Researcher: The target is an ArsR family transcriptional regulator from Nitrososphaeria. Its site spans helices, strands and a loop, and the binder is an antibody Fv.

Target: MLIINNNELKQNILTALADKEMLKILNLSMYNSKSVNDLIRESDISYTTVYRKIKWLLDKELLVIDKINLSPEGKKFTTFRSVLRSIVIRYKQNEIIVEAEKNVDLIGKIGGHFFSIHNTM

Starting Fv: VH: QVQLVQSGAEVKKPGASVKVSCKASGYSIKRLNIHWVRQAPGQRLEWMGWILGFNGETKYSQKFQGRVTITRDTSASTAYMELSSLRSEDTAVYYCAGADLIPGPINSLYYWGQGTLVTVSS VL: DIQMTQSPSTLSASVGDRVTITCRASQSISDVLAWYQQKPGKAPKLLIYDADSLESGVPSRFSGSGSGTEFTLTISSLQPDDFATYYCQQGYLDPYTFGQGTKVEIK

Predicted complex (target, then binder):
């Protein structure tokens, strides 16, 4: 578990957890690599919404591109993974503390922003 | 939105190498699959290879294997194509073209650079 | 490599005409075919992807059809802006390959 000290990243994590659709996307992609089509089918969220929220999650480095896959029809498509596995939020003494566990099997795919700001004890 | 801007025209002698750059703006190159396609005067488009922006994995056309090297610099949001051992028949316009890795299939070329003329002459 | 053959190579037409261009693949490519428009001195522009899907911002007079080995690009009513060269491209198997082009000229 890492304590998130960067206020921007902390806010982005809180934003994602408060969004039902983003939370579904993170949950579905936590242990399994998921395509846009997988996420649409498994979440019952519209294509437009899934696409927009994947872009936001990638931009905020809460989601990463895992690999490129090939369908039986010959179409090349991207699959994604959640950066985080476990998130604990404590509200105490007018302070929000965010602790997170990284998805450790994504070594080398987690962004420098996430790495450079995880200065925890 | 996504813009691909290439380096300027080049004149080279046979046997030399050329390195063409392709800078992506509006989108991080990490979210793109960048292809290189060339077109000799009056000829069809010819695919040379691609690079995945997020991990740097490449694939090359067998015709160019051993002569072409495709790289990227994510901090500069730029892809590069280097073609070595140039011959007169390598005279062409070289395009970078891209596909967004985020949505569905990436088998088509959605974004195109303006092209870079490479002339190989004695 | 998958060979892509377009027909015709050159097509003369007038504004308002219905234009049809065909593309044949040397083996099945499912529906993994794109159509591009190219004007002199310019980069290609994507018109159609996945054989029949219209790219954003492309006029609805453009349409595509086909699967397997035979594909068609149709311009329902030719406009002055449509005089250009058209290429098909398969993305089913590496290397990606292009047709030889169809030049659409003023009659």
């Amino acid at each position: 578990m890492l304590i998130i000290n960067n206020n921007e990243l902390k806010q982005n994590i809180l934003t994602a957890l408060a969004d039902k659709e983003m939370l579904k996307i993170l949950n579905l992609s936590m242990y399994n690599s998921k395509s846009v089509n997988d996420l649409i089918r498994e979440s019952d969220i519209s294509y437009t919404t899934v696409y927009r929220k994947i872009k936001w999650l990638l931009d905020k480095e809460l989601l990463v591109i895992d690999k490129i896959n090939l369908s039986p029809e010959g179409k090349k498509f991207t699959t994604f993974r959640s950066v985080l596995r476990s998130i604990v939020i404590r509200y105490k003494q007018n302070e929000i503390i965010v602790e997170a566990e990284k998805n450790v099997d994504l070594i080398g795919k987690i962004g420098g922003h996430f790495f450079s700001i995880h200065n925890t004890m | 939105q996504v813009q691909l801007v290439q380096s300027g025209a080049e004149v080279k002698k046979p046997g030399a190498s050329v390195k063409v750059s392709c800078k992506a703006s509006g989108y991080s190159i990490k979210r793109l699959n960048i292809h290189w396609v060339r077109q000799a005067p009056g000829q069809r488009l010819e695919w040379m290879g691609w690079i995945l922006g997020f991990n740097g994995e490449t694939k090359y056309s067998q015709k160019f294997q051993g002569r072409v090297t495709i790289t990227r610099d994510t901090s500069a949001s730029t892809a590069y194509m280097e073609l070595s051992s140039l011959r007169s028949e390598d005279t062409a316009v070289y395009y970078c073209a891209g596909a967004d890795l985020i949505p569905g299939p990436i088998n088509s070329l959605y974004y195109w650079g303006q092209g870079t003329l490479v002339t190989v002459s004695s | 490599d998958i060979q892509m053959t377009q027909s015709p190579s050159t097509l003369s037409a007038s504004v308002g005409d219905r234009v049809t261009i065909t593309c044949r693949a040397s083996q099945s490519i499912s529906d993994v075919l794109a159509w591009y428009q190219q004007k002199p001195g310019k980069a290609p522009k994507l018109l159609i992807y996945d054989a029949d899907s219209l790219e954003s911002g492309v006029p609805s007079r453009f349409s595509g059809s086909g699967s397997g080995t035979e594909f068609t690009l149709t311009i329902s009513s030719l406009q002055p802006d449509d005089f250009a060269t058209y290429y098909c491209q398969q993305g089913y198997l590496d290397p990606y390959t292009f047709g030889q082009g169809t030049k659409v000229e003023i009659k």

Modeller: Structures and binding outcomes here are all predictions, with no experiment behind them. Numbering runs sequentially along each chain, not by an antibody scheme.

Researcher: What does heavy-chain F54Y+P105A do?

Modeller: Predicted binding is far weaker. In the reference, our best design so far, heavy-chain F54 lies along target I65 through I68, and heavy-chain P105 meets target K75. The variant has no reliable placement, and neither change can be blamed alone.

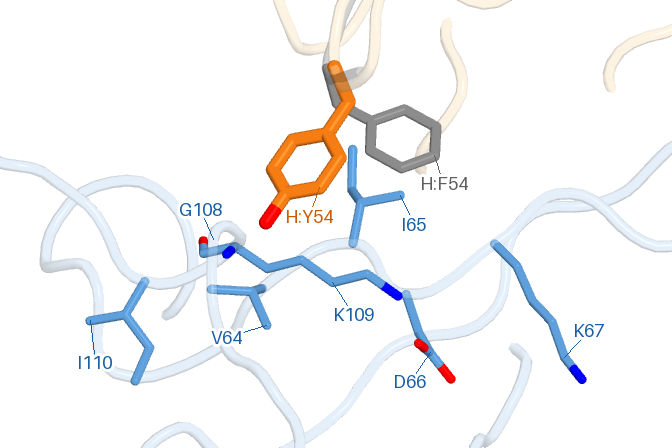
Heavy-chain F54Y overlaid on the earlier pose, old side chain gray and new orange, with target V64 to K67 and G108 to I110 blue. Each close-up shows one of several predicted models, with close polar atoms joined by dashes; the description keeps to bonds found in a majority of the models.

Researcher: And light-chain S30M?

Modeller: It ranks far lower. The serine only grazes target E73, and with methionine the pose becomes uncertain. A long side chain may not fit beside this loop, though no contact establishes that.

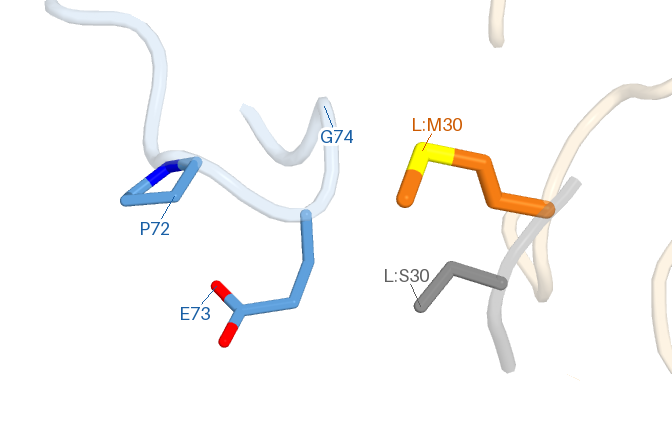
Light-chain S30M with target P72, E73 and G74.

Researcher: What about light-chain S30G?

Modeller: It ranks about level, so the reference stays. Glycine has no lasting target contact, suggesting that serine's brush with target E73 contributes little.

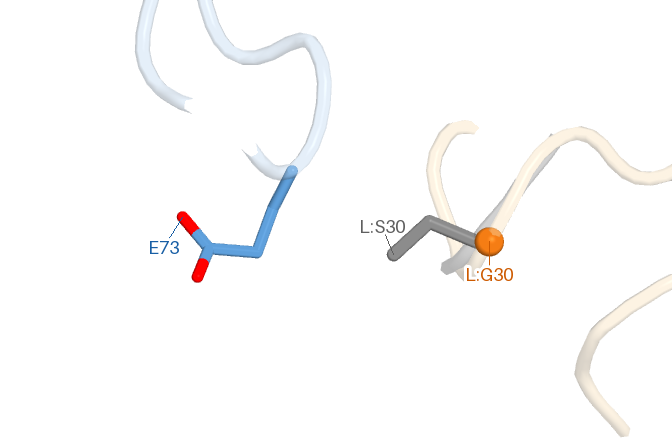
Light-chain S30G with target E73.

Researcher: How does heavy-chain F54L fare?

Modeller: The calculation strongly disfavors it and finds no dependable pose. Leucine is still hydrophobic, but may lack the flat surface that phenylalanine lays against the target's I65 to I68 strand.

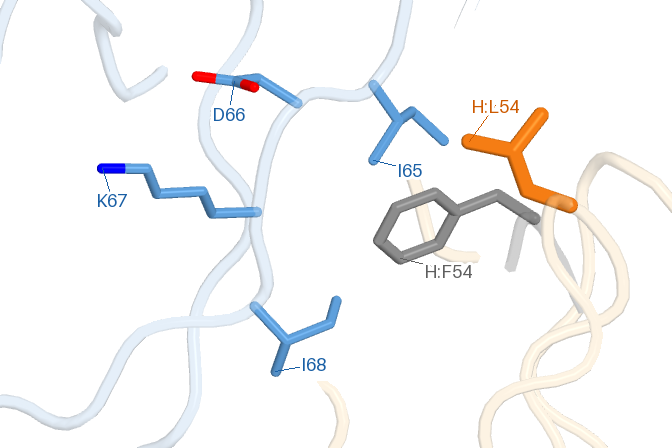
Heavy-chain F54L with target I65 to I68.

Researcher: And heavy-chain F54R?

Modeller: It is a far poorer predicted binder, again without a trustworthy pose. A flexible, charged side chain probably substitutes badly for a nonpolar ring against those target isoleucines.

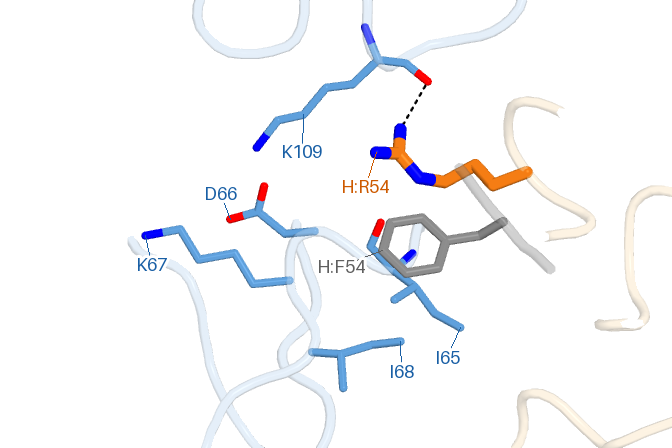
Heavy-chain F54R with target I65 to I68 and K109.

Researcher: What happens with heavy-chain I106D?

Modeller: Predicted binding is weaker. Isoleucine rests against target I68 and K76 and shares a backbone hydrogen bond with the latter, while aspartate holds no steady contact. Its CDR-H3 neighbors gain some contacts, but heavy-chain P103 loses target Y51, and heavy-chain N107 loses target G74 and K75. The hydrophobic side chain probably helps seat this loop.

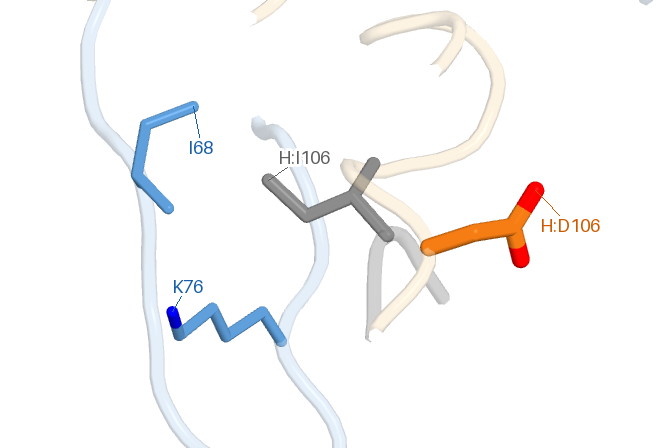
Heavy-chain I106D with target I68 and K76.

Researcher: And heavy-chain G104E + light-chain D50Y?

Modeller: The ranking hardly moves, and the start remains the reference. Glutamate, like glycine before it, finds no stable partner. Tyrosine keeps aspartate's packing against target K75 but loses the salt bridge. Heavy-chain I106 also trades its backbone bond to target K76 for contact with target F77, so gains and losses may cancel.

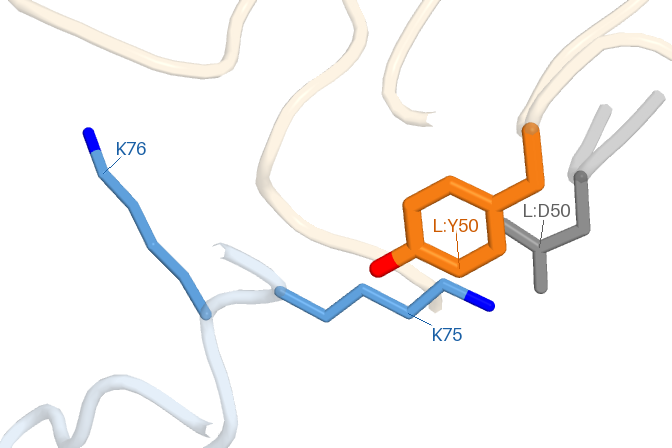
Light-chain D50Y with target K75 and K76.

Researcher: What does heavy-chain N33E give?

Modeller: Predicted binding is stronger, and this becomes the reference. Asparagine has no steady partner, whereas glutamate forms a salt bridge with target K76. Light-chain D94 loses its own bridge to that lysine, and heavy-chain L101 gains contact with target I68. Engaging the lysine from CDR-H1 may seat the antibody better.

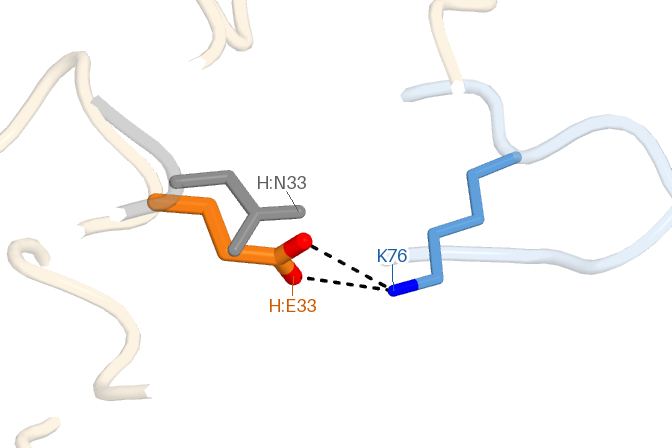
Heavy-chain N33E with target K76.

Researcher: How about light-chain V32I?

Modeller: It ranks about the same and is not kept. Valine touches target K75, and the larger isoleucine also reaches target G74, without evident benefit.

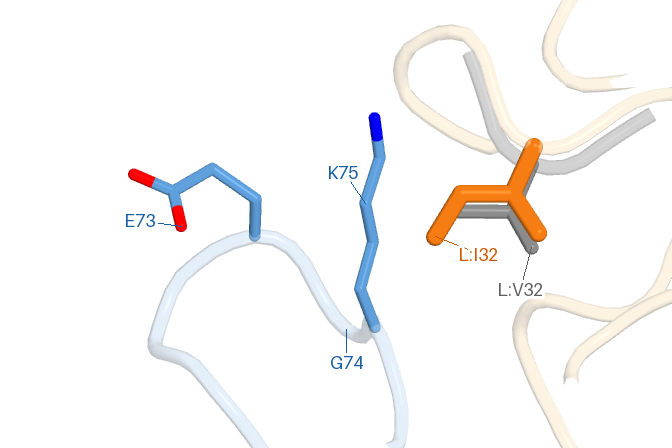
Light-chain V32I with target E73, G74 and K75.

Researcher: And heavy-chain G104S?

Modeller: The calculation has no real preference, so glycine stays. It only skims target K76 and F77, and serine makes no persistent contact, so little seems to be at stake.

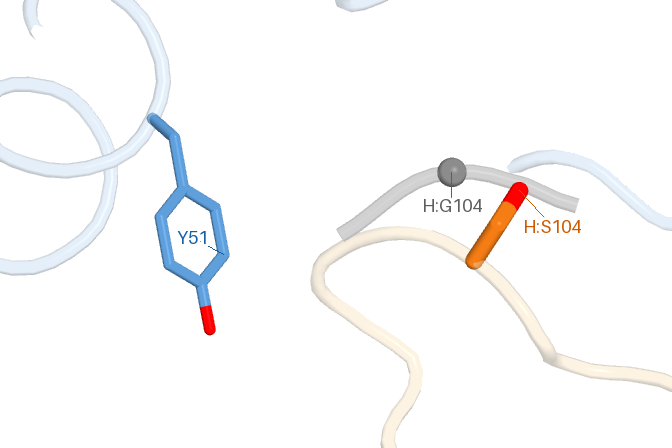
Heavy-chain G104S with target Y51.

Researcher: What comes of heavy-chain E33W?

Modeller: Predicted binding is similar, and glutamate stays. Tryptophan replaces the salt bridge with packing against target I68 and K76, while light-chain D94 recovers its bridge to that lysine. Heavy-chain L101 and I102 lose target I68 and F80, respectively. Apparently either packing or charge pairing can serve here.

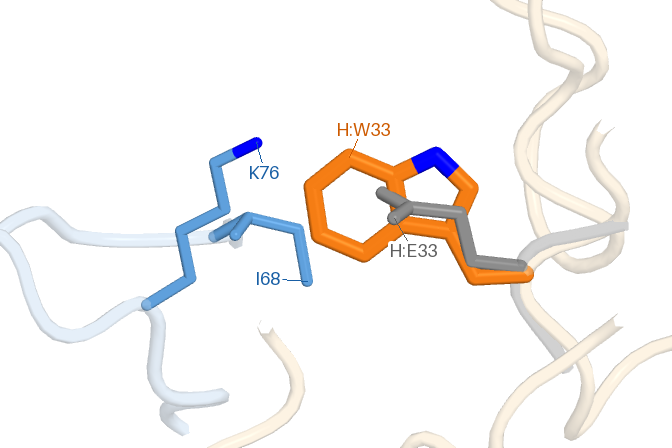
Heavy-chain E33W with target I68 and K76.

Researcher: And heavy-chain E33W+P105E?

Modeller: This design ranks lower. Tryptophan again lies against target I68 and K76, but the new glutamate loses proline's contact with target K75, and heavy-chain N107 loses its hydrogen bond to target G74. Since E33W alone is neutral, P105E looks responsible, at least in this pairing. A nearby lysine does not guarantee a salt bridge.

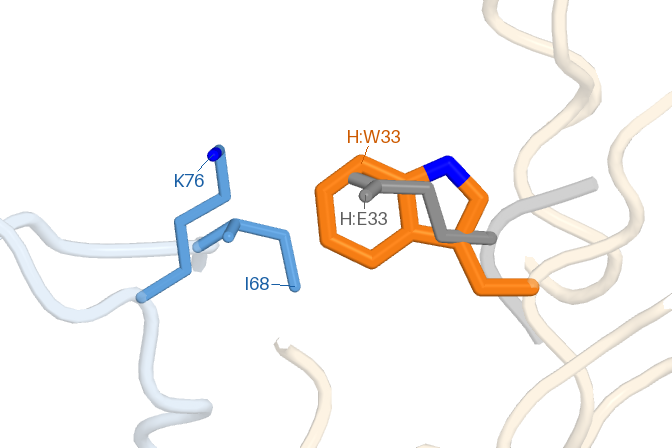
Heavy-chain E33W, from the paired changes, with target I68 and K76.

Researcher: What about heavy-chain G104D+P105Q?

Modeller: It is a comparable predicted binder, so the reference stands. Aspartate touches and hydrogen bonds to target N37, which glycine does not reach, and heavy-chain D100 gains a hydrogen bond to target Y51. These additions bring no clear advantage. Glutamine preserves proline's packing against target K75, which may explain why it is tolerated.

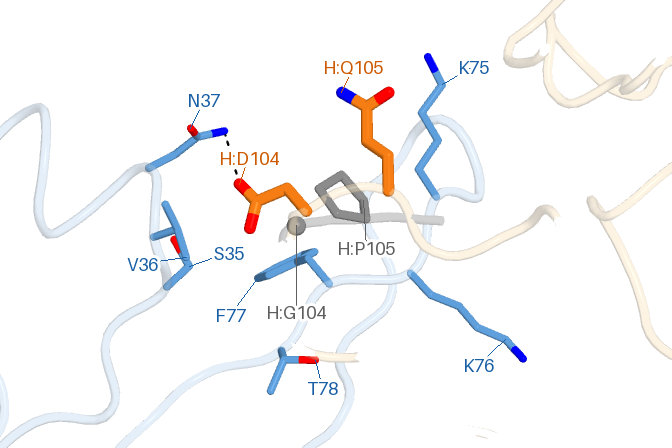
Heavy-chain G104D+P105Q with target S35 to N37 and K75 to T78.

Researcher: How does heavy-chain R31Y do?

Modeller: It is favored by the calculation and becomes the reference. Arginine makes a salt bridge with target D59 and a hydrogen bond to the backbone of target K55. Tyrosine instead leans on target L58 and bonds to its backbone, while heavy-chain Y27 gains a hydrogen bond to target K55. A ring with a polar tip may suit this partly hydrophobic helix better than a charge does.

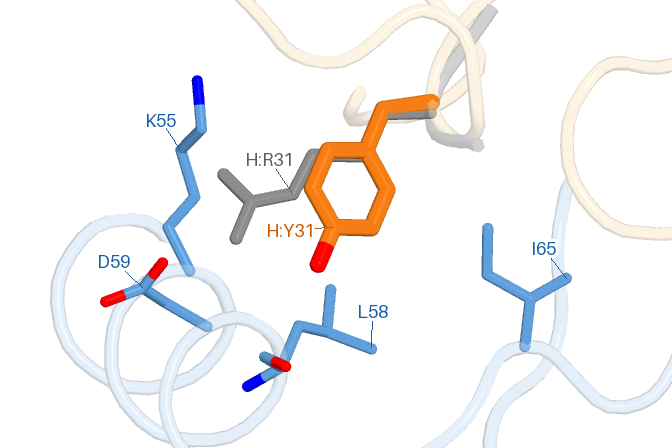
Heavy-chain R31Y with target K55, L58, D59 and I65.

Researcher: And heavy-chain P103T + light-chain V32I?

Modeller: This is a better predicted binder, and both changes enter the reference. Threonine keeps proline's contact with target Y51, and isoleucine again covers target G74 as well as K75. Heavy-chain Y31 gains packing against target K55, heavy-chain Y27 loses its bond there, and light-chain Y92 leaves target E73. V32I alone is neutral in an earlier reference and P103T is never isolated, so the source of the gain is unclear.

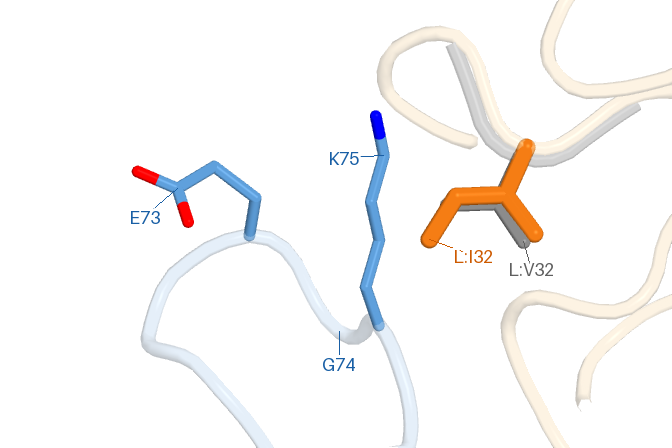
Light-chain V32I with target E73, G74 and K75.

Researcher: What does heavy-chain L101F do?

Modeller: The calculation disfavors it, so leucine stays. Phenylalanine keeps the backbone hydrogen bond to target T78 but sits against target I65 and T78 instead of I68. Heavy-chain Y31 loses its packing on target L58 and a bond to target D59, and heavy-chain F54 loses target I68. Despite new contacts, including a salt bridge from heavy-chain K30 to target D59, the larger ring seems to displace useful packing.

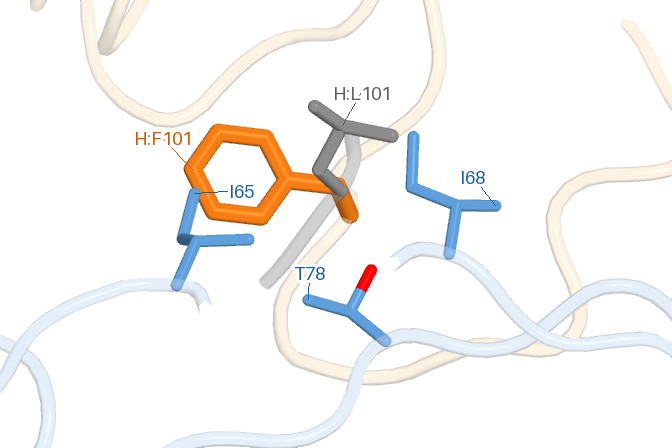
Heavy-chain L101F with target I65, I68 and T78.

Researcher: Which design is best overall?

Modeller: The one carrying heavy-chain R31Y+N33E+P103T and light-chain V32I. It ranks far higher than the start, with a confidently predicted interface.

Its sequence: VH: QVQLVQSGAEVKKPGASVKVSCKASGYSIKYLEIHWVRQAPGQRLEWMGWILGFNGETKYSQKFQGRVTITRDTSASTAYMELSSLRSEDTAVYYCAGADLITGPINSLYYWGQGTLVTVSS VL: DIQMTQSPSTLSASVGDRVTITCRASQSISDILAWYQQKPGKAPKLLIYDADSLESGVPSRFSGSGSGTEFTLTISSLQPDDFATYYCQQGYLDPYTFGQGTKVEIK

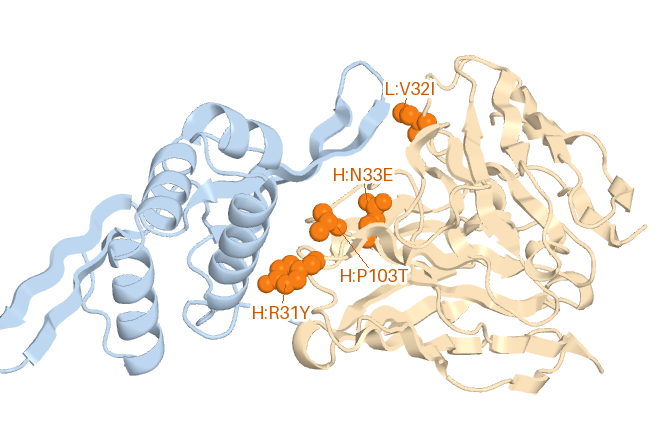
The final complex, target pale blue and binder pale orange, with side chains that differ from the start as orange spheres.

Researcher: What does this target want from a binder?

Modeller: The predictions favor closely fitted hydrophobic side chains over target I65 and I68, notably heavy-chain F54 and L101. Heavy-chain I102 reaches target Y51, L58 and F80, and heavy-chain I106 lies against target K76 and F77. On the helix around target L58, tyrosine is preferred to arginine at heavy-chain 31.

They also favor surrounding two target lysines. Target K75 pairs with the acidic light-chain D31 and D50 and rests against light-chain I32. Target K76 takes glutamate or tryptophan at heavy-chain 33, while heavy-chain N107 hydrogen bonds to its backbone.

On these predictions, avoid leucine or arginine at heavy-chain 54, phenylalanine at heavy-chain 101, aspartate at heavy-chain 106, methionine at light-chain 30, and probably glutamate at heavy-chain 105.